# Nanobody substitutions at a helical surface of LYR motif-containing protein 2

The surface covered by this nanobody (VHH) lay on helices of tetrapod LYR motif-containing protein 2, where aromatic and leucine side chains sat among several acidic ones. All structures and binding outcomes described here were computed, and none was measured.

Target sequence: MAASRLPPTALTLKQFLRRQQVLQLYRKILQAIRRVPNEADRHYLRDWAREEFKRNKNATHEDAIMMMITQGNLQLQELERTLNLAQT

Starting binder sequence: EVQLVESGGGLVQPGGSLRLSCAASGFIISIHAMSWVRQAPGKGLEWVATIGVLNSRIDYVDSVQGRFTISRDNAKKSLYLQMNSLRAEDTAVYYCARRAYANSPSVDDIDKRGQGTLVTVSS

Backbone model:
Amino acid sequence: MAASRLPPTALTLKQFLRRQQVLQLYRKILQAIRRVPNEADRHYLRDWAREEFKRNKNATHEDAIMMMITQGNLQLQELERTLNLAQT
Amino acid sequence: EVQLVESGGGLVQPGGSLRLSCAASGFIISIHAMSWVRQAPGKGLEWVATIGVLNSRIDYVDSVQGRFTISRDNAKKSLYLQMNSLRAEDTAVYYCARRAYANSPSVDDIDKRGQGTLVTVSS
């Protein structure tokens, strides 16, 4: 069995860049949450978002990270759509 | 005022299908984790399915996995449960439920539910 050429906890450059994408997405989600008018709902959503970010922070597999980015973009889109509907 | 109103229950033969609907008002349905739970005659409340915040997760109890589908239409403010291949053990009052916490691991973590809709599976 070929051993990994990297330390077990090290991220590749690709994984690091993908994590930066996830971080940027998390920040956009938090910004959108600020637009939610009800404070209890904001708290509910912030708790959810922080748990999603914690999972992403620990992910090391490229496929898992890419799925998190894809899912996060869909979630941001749904939140923004929801906010626009609530405003009308 | 938060309201959840279930509909679509009825009498169906084993192997049949039903679609349950839940009309939500008084809150933004898409930003809450939502569940279907059920209570069989003389039994306690059993968790059936959850759809997470902004459609982030969908989970089912093992006994309905592959037969039931939870979905949500945020524009219609509605939650659905498509039930296929129904069995006698699926007989219960079904409740649409809003979960108290977004990342709840507990089946009992419900802060609102409707009055329920009866599903009877009998030959």

Residues are numbered sequentially along each chain, without an antibody scheme, and belong to the binder unless marked as the target's. Each variant was made from the running best, initially the starting binder, and its substitutions were carried forward only where stated.

## A100S and N103S

With A100S and N103S in CDR3, the binder was predicted to grip the target worse. Asn103 had hydrogen-bonded to the backbone of target Asp47 and rested against target Glu51, whereas the shorter serine found no lasting partner. Position 100 still only grazed target Tyr44. Arg99 and Ala102 also lost their contacts, suggesting that the loop had loosened more widely.

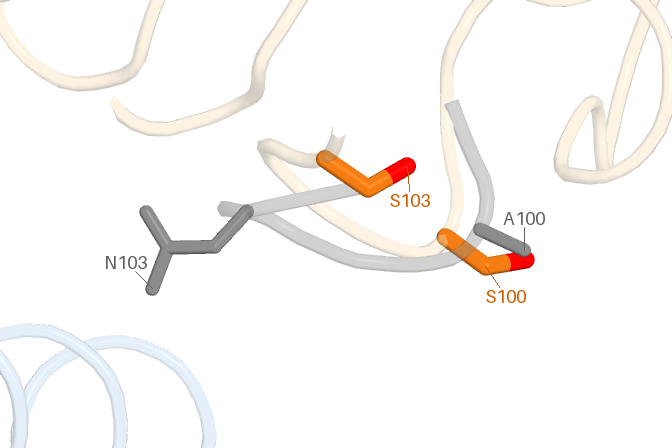
A100S and N103S, with the old binder overlaid on the new pose, old side chains gray and new ones orange; target residues, otherwise blue, are too distant to be drawn. Dashes in these pictures mark polar contacts in a single prediction; the description keeps to bonds found in a majority of the models.

## I31Y and V53W

The I31Y, V53W variant was predicted to bind far less tightly than the running best. Ile31 in CDR1 had lain against target Asp41 and Leu45, and Val53 in CDR2 against target Tyr44 and Trp48. The variant could not be placed reliably on the target, so crowding by the larger rings remained a conjecture.

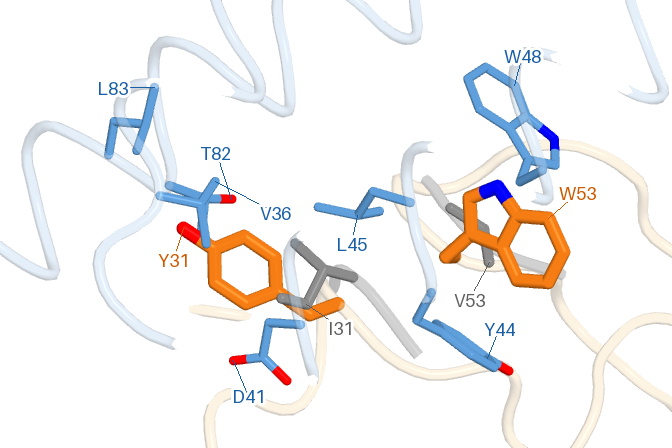
I31Y and V53W with target Asp41, Tyr44, Leu45 and Trp48.

## H32K and A102P

With H32K and A102P, the binder likely ranked above the running best. In CDR1, Lys32 turned a hydrogen bond to target Asp41 into a salt bridge while staying against target Tyr44. Pro102 kept alanine's contacts with target Tyr44 and Trp48 and added target Asp47. Charge pairing, a stiffer CDR3 or both may have helped, and the pair was carried forward.

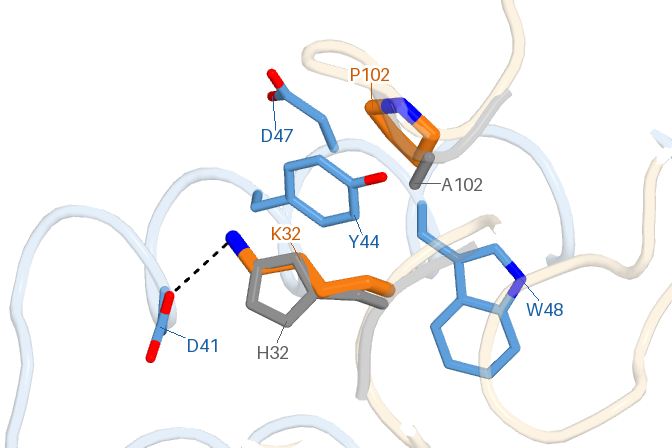
H32K and A102P with target Asp41, Tyr44, Asp47 and Trp48.

## I31Y and V53L

Given I31Y and V53L, predicted binding stayed about level. Tyr31 retained isoleucine's partners and also reached target Val36, Leu79 and Thr82, while Leu53 met the same aromatic residues as valine. The broader contact brought no net benefit. Because Tyr31 was tolerated here, Trp53 was the likelier cause of the earlier loss.

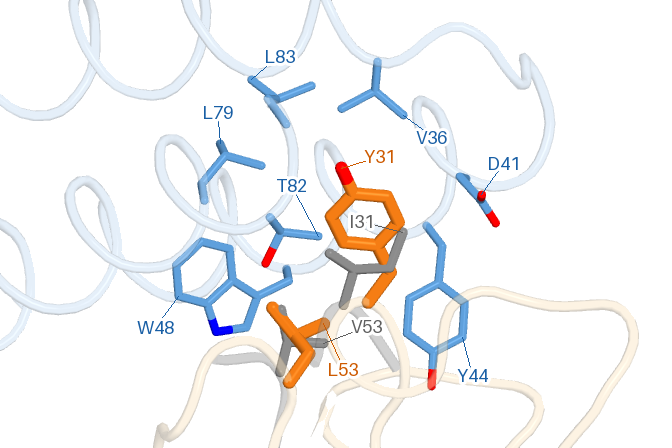
I31Y and V53L with target Val36, Asp41, Tyr44, Trp48 and Leu79.

## I28N and L54G

With I28N and L54G, the modelled grip on the target was far worse. Leu54 in CDR2 had nestled among target Trp48, Gln75, Glu78 and Leu79, but glycine only brushed Gln75, probably leaving that space unfilled. Val53 also lost target Tyr44. Closer contact between Asn28 in CDR1 and target Thr82 did not compensate.

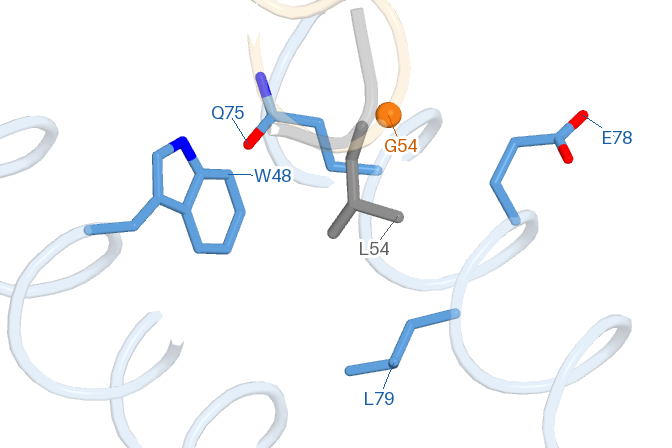
L54G with target Trp48, Gln75, Glu78 and Leu79.

## L54D and S56M

The complex formed by the L54D, S56M variant was computed to be far less tight than that of the running best. Asp54 lost target Trp48 and Leu79 and placed a negative charge beside target Glu78, a probable repulsion. Met56, also in CDR2, met target Leu74 and Gln75 but gave up serine's hydrogen bond and packing with target Trp48.

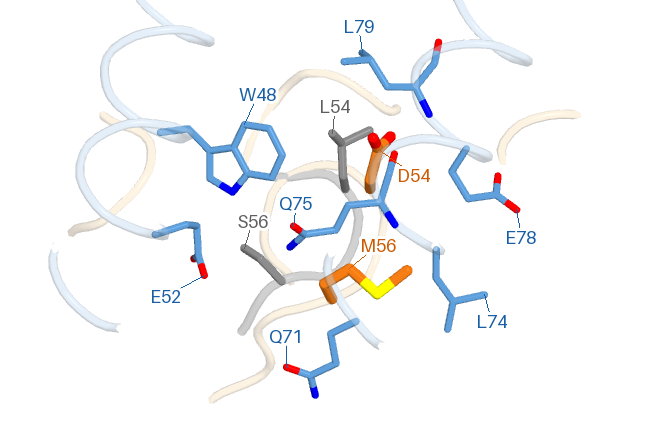
L54D and S56M with target Trp48, Leu74, Gln75, Glu78 and Leu79.

## S30G and L54N

With S30G and L54N, the binder likely ranked below the running best. Gly30 in CDR1 lacked serine's hydrogen bond to target Thr82. Asn54 stayed in leucine's site and hydrogen-bonded to target Gln75 and the backbone of target Leu79. Those bonds may not have repaid the cost of removing an amide from water, although either substitution could have been responsible.

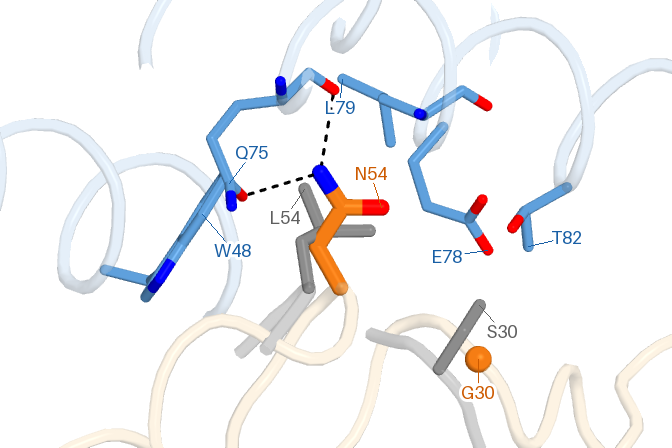
S30G and L54N with target Trp48, Gln75, Glu78, Leu79 and Thr82.

## L54G and R99F

Given L54G and R99F, predicted binding dropped sharply. Gly54 again forfeited leucine's packing, and Ser56 came away from target Trp48. In CDR3, Phe99 lost the backbone hydrogen bond that Arg99 had made to target Tyr44. The large loss in both Gly54 variants pointed toward the missing leucine, without isolating it.

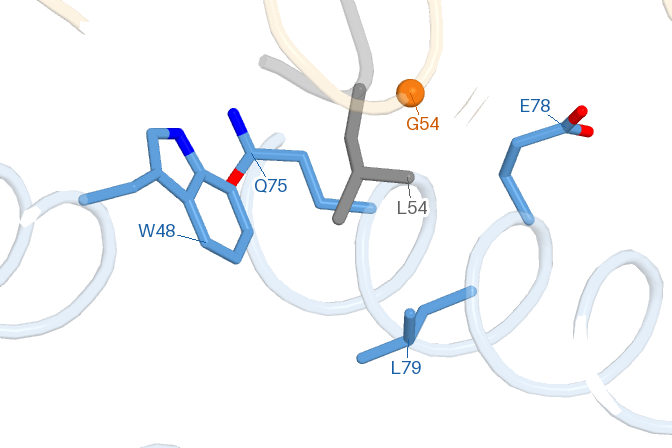
L54G with target Trp48, Gln75, Glu78 and Leu79.

## V53P and R99Q

With V53P and R99Q, the binder was predicted to grip the target better. Pro53 kept target Trp48 but lost target Tyr44, to which Gln99 preserved the backbone hydrogen bond. Asn103 regained its bond to the backbone of target Asp47, seen in the starting binder. These contacts explained the gain only partly, and proline may have steadied CDR2. Both substitutions were retained.

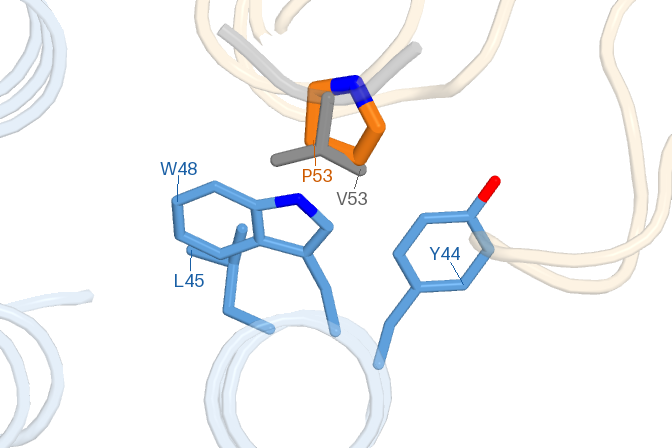
V53P with target Tyr44, Leu45 and Trp48.

## I28T and I31P

The I28T, I31P variant was expected to bind less tightly than the running best. Thr28, like isoleucine, scarcely reached target Thr82. Pro31 kept target Leu45 but lost target Asp41, and its ring may have distorted CDR1. New contacts of Ser30 and framework Asn74 with target Glu78 did not make up the difference.

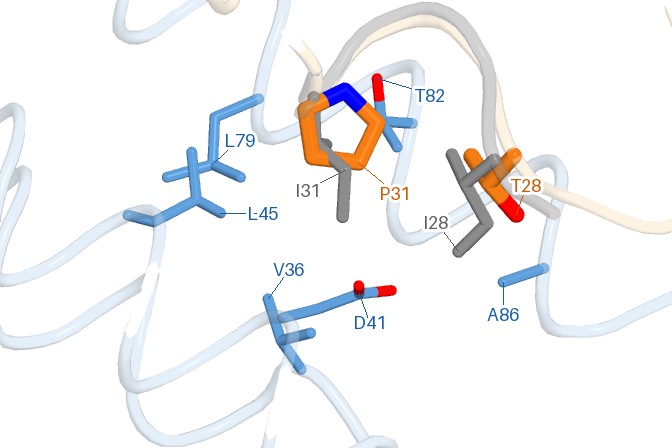
I28T and I31P with target Asp41, Leu45 and Thr82.

## I31L and N103S

With I31L and N103S, the binder likely ranked alongside the running best. Leu31 preserved isoleucine's contacts and added target Thr82, while Ser103 again lost target Asp47 and Glu51. This time the rest of CDR3 held its contacts, perhaps supported by Pro102. A gain at position 31 could also have masked a loss at 103.

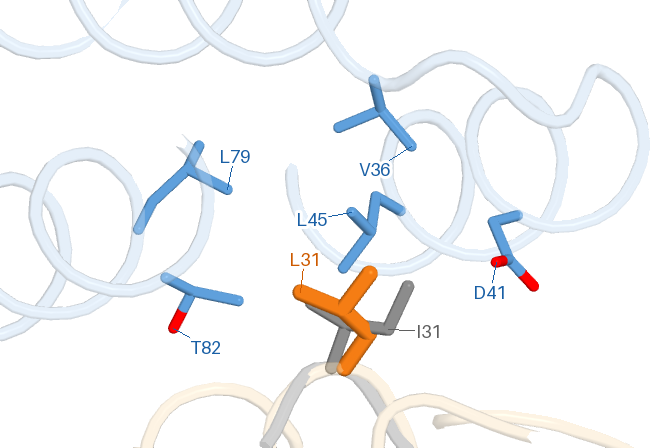
I31L with target Val36, Asp41, Leu45, Leu79 and Thr82.

## I29F and N55Y

Given I29F and N55Y, predicted binding rose. In CDR2, Tyr55 lay against target Glu78, which asparagine had only skimmed, although Ser56 lost contact with target Gln75. Position 29 in CDR1 had no persistent target contact before or after. The broad tyrosine ring offered the more direct explanation, but Phe29 might have influenced loop shape. Both were carried forward.

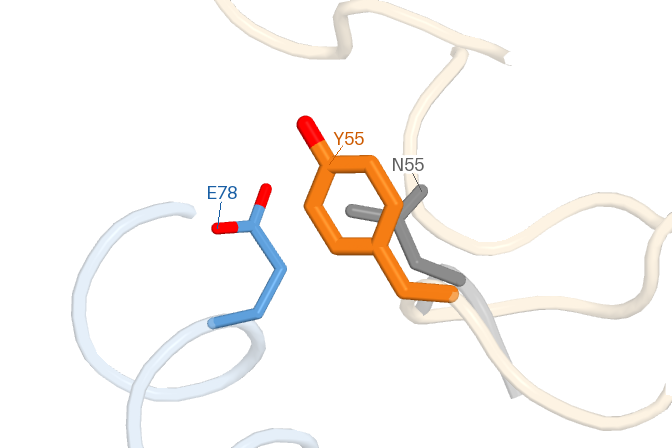
N55Y with target Glu78.

## K32H and Y101E

With K32H and Y101E, the modelled grip was about the same. His32 returned to a hydrogen bond with target Asp41 in place of the salt bridge. In CDR3, Tyr101 had hardly met target Tyr44, and Glu101 now sat near the similarly charged target Asp47. Both changes looked unfavorable, so the contacts did not explain the result, which suggested that the salt bridge was dispensable.

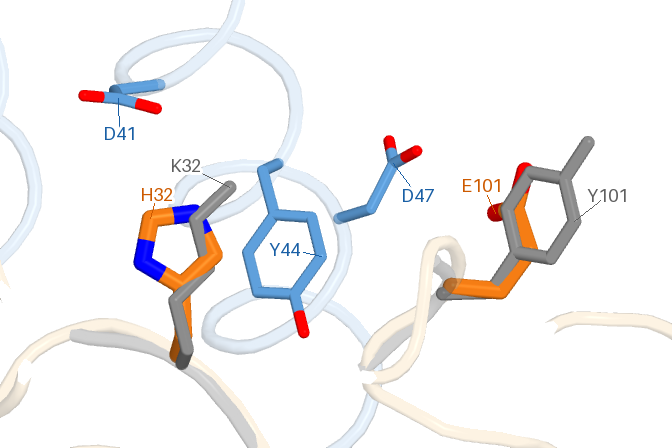
K32H and Y101E with target Asp41, Tyr44 and Asp47.

## R57N and Y101F

The R57N, Y101F variant was computed to bind about as tightly as the running best. Arg57 in CDR2 had leaned on target Arg55 despite their shared positive charge, whereas Asn57 hydrogen-bonded to target Glu52. Lost packing may have offset the relief of repulsion. Phe101, like tyrosine, made only glancing contact with target Tyr44.

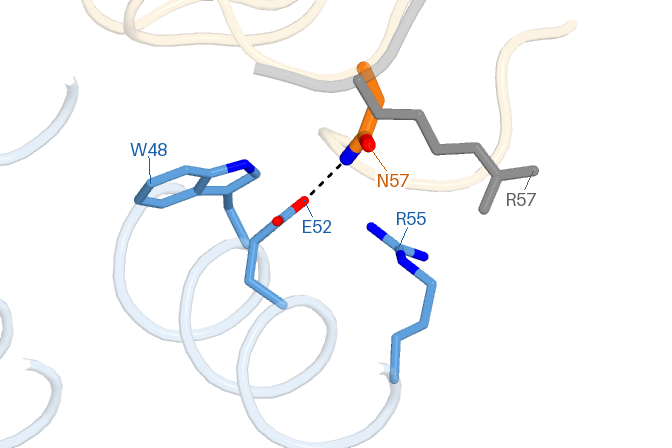
R57N with target Trp48, Glu52 and Arg55.

## Q99L and P102Y

With Q99L and P102Y, the binder likely ranked far below the running best. Tyr102 kept proline's partners, reached target Glu51 and bonded to the backbone of target Asp47, but Asn103 lost those same two interactions. Leu99 lost the backbone hydrogen bond to target Tyr44. The bulky tyrosine may have displaced its neighbor while removing proline's restraint on the loop.

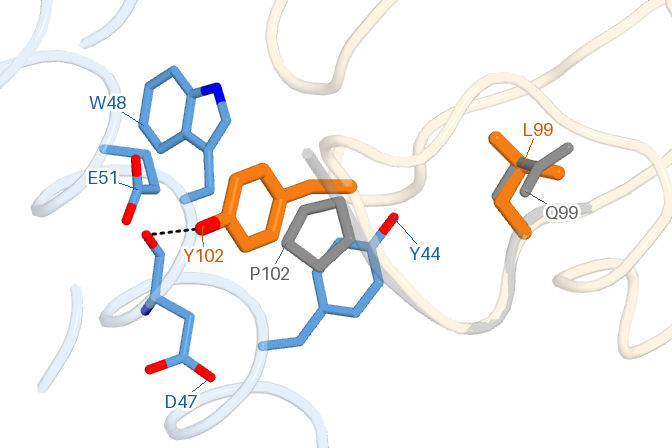
Q99L and P102Y with target Tyr44, Asp47, Trp48 and Glu51.

## A33I and Q99L

Given A33I and Q99L, predicted binding dropped. Both positions kept their backbone hydrogen bonds to target Tyr44, and Ile33 in CDR1 added packing against it, so the contacts left the loss unexplained. Leu99 was common to this variant and the previous one, but extra bulk at position 33 was also a plausible cause.

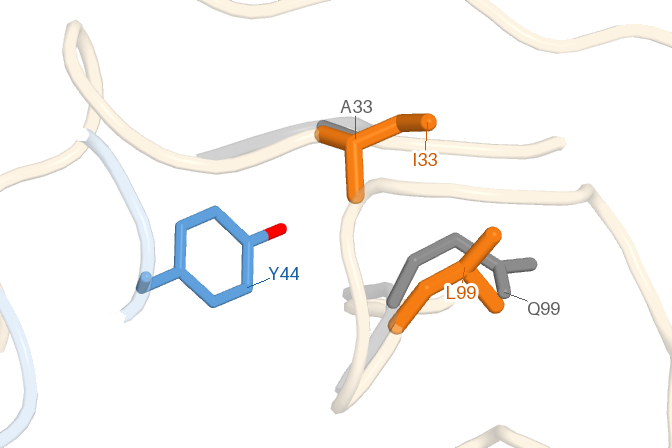
A33I and Q99L with target Tyr44.

## I31H and L54N

With I31H and L54N, the binder was predicted to grip the target far worse. No dependable model of the complex emerged, leaving the new contacts unknown. Two aliphatic side chains that had covered target Leu45, Trp48 and Leu79 were replaced by polar ones, which probably suited this hydrophobic patch poorly.

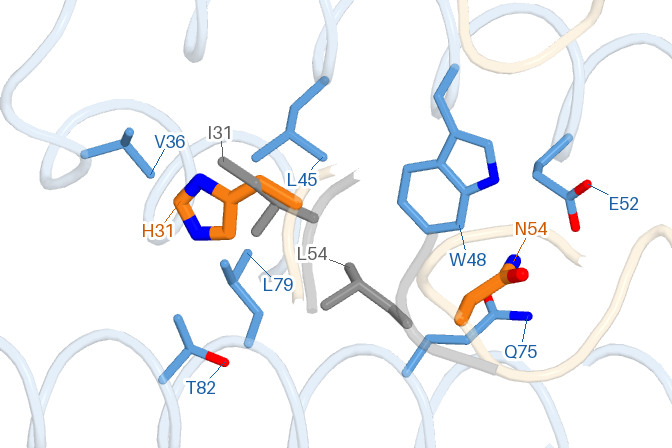
I31H and L54N, overlaid on the earlier design's pose, with target Leu45, Trp48, Gln75 and Leu79.

## A33L and L54M

The complex with the A33L, L54M variant was modelled as less tight than that of the running best. Leu33 kept the backbone hydrogen bond to target Tyr44, and Met54 touched the same target residues as leucine. The contacts gave no explanation, though crowding at position 33 or methionine's greater flexibility could have contributed.

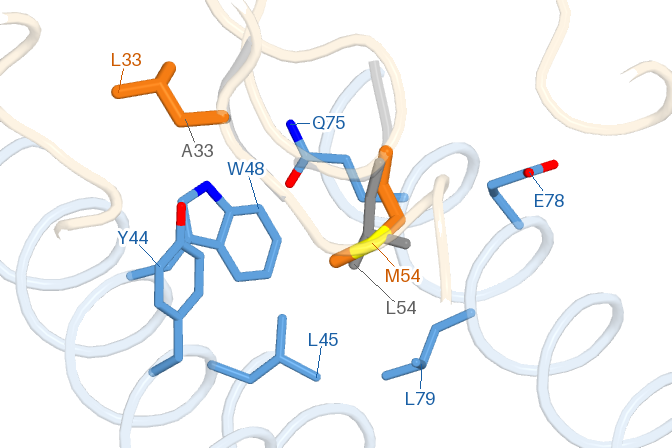
A33L and L54M with target Tyr44, Trp48, Gln75, Glu78 and Leu79.

## P102M and N103H

With P102M and N103H, the binder likely ranked below the running best. Met102 stayed against target Tyr44 and Trp48 but lost target Asp47, and His103 maintained neither of asparagine's contacts. CDR3 thus let go of target Asp47 and Glu51, a plausible reason for the decline.

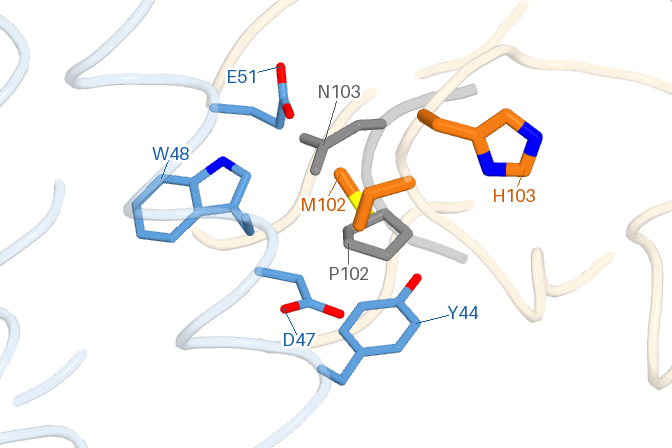
P102M and N103H with target Tyr44, Asp47, Trp48 and Glu51.

## The final design and the target's preferences

The best design overall carried I29F, H32K, V53P, N55Y, R99Q and A102P. It was predicted to bind far better than the starting binder, and its interface was modelled with confidence.

Final binder sequence: EVQLVESGGGLVQPGGSLRLSCAASGFIFSIKAMSWVRQAPGKGLEWVATIGPLYSRIDYVDSVQGRFTISRDNAKKSLYLQMNSLRAEDTAVYYCARQAYPNSPSVDDIDKRGQGTLVTVSS

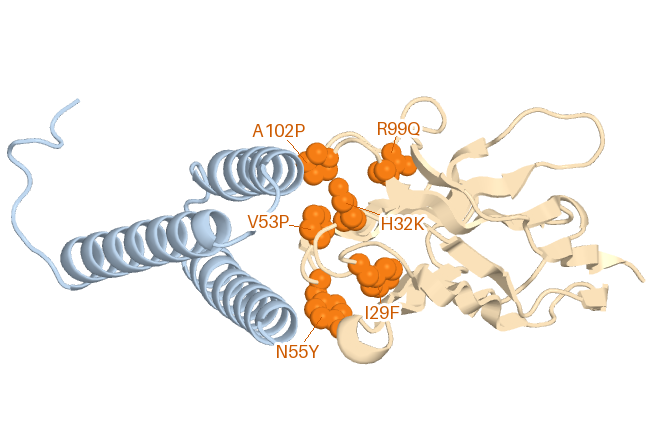
The final complex, with the target pale blue, the binder pale orange and side chains that differ from the start as orange spheres.

The predictions favored a binder that surrounded target Tyr44 and Trp48, although paired substitutions left individual contributions uncertain. In CDR2, they favored leucine at 54 between target Trp48 and Leu79, compact proline at 53, tyrosine at 55 against target Glu78, and serine at 56 bonded to target Trp48. In CDR1, they favored Ser30 bonded to target Thr82, a sizable hydrophobic or tyrosine side chain at 31, and lysine or histidine at 32 facing target Asp41. Ala33 and Gln99 held target Tyr44 through their backbones, while Pro102 and the more replaceable Asn103 joined CDR3 to target Asp47. Positions 57 and 101 tolerated the changes tried.

The predictions disfavored variants with tryptophan at 53, proline or histidine at 31, larger residues at 33, hydrophobic residues at 99 or bulky replacements for Pro102, even where contacts were added. Most consistently, they disfavored variants that replaced Leu54.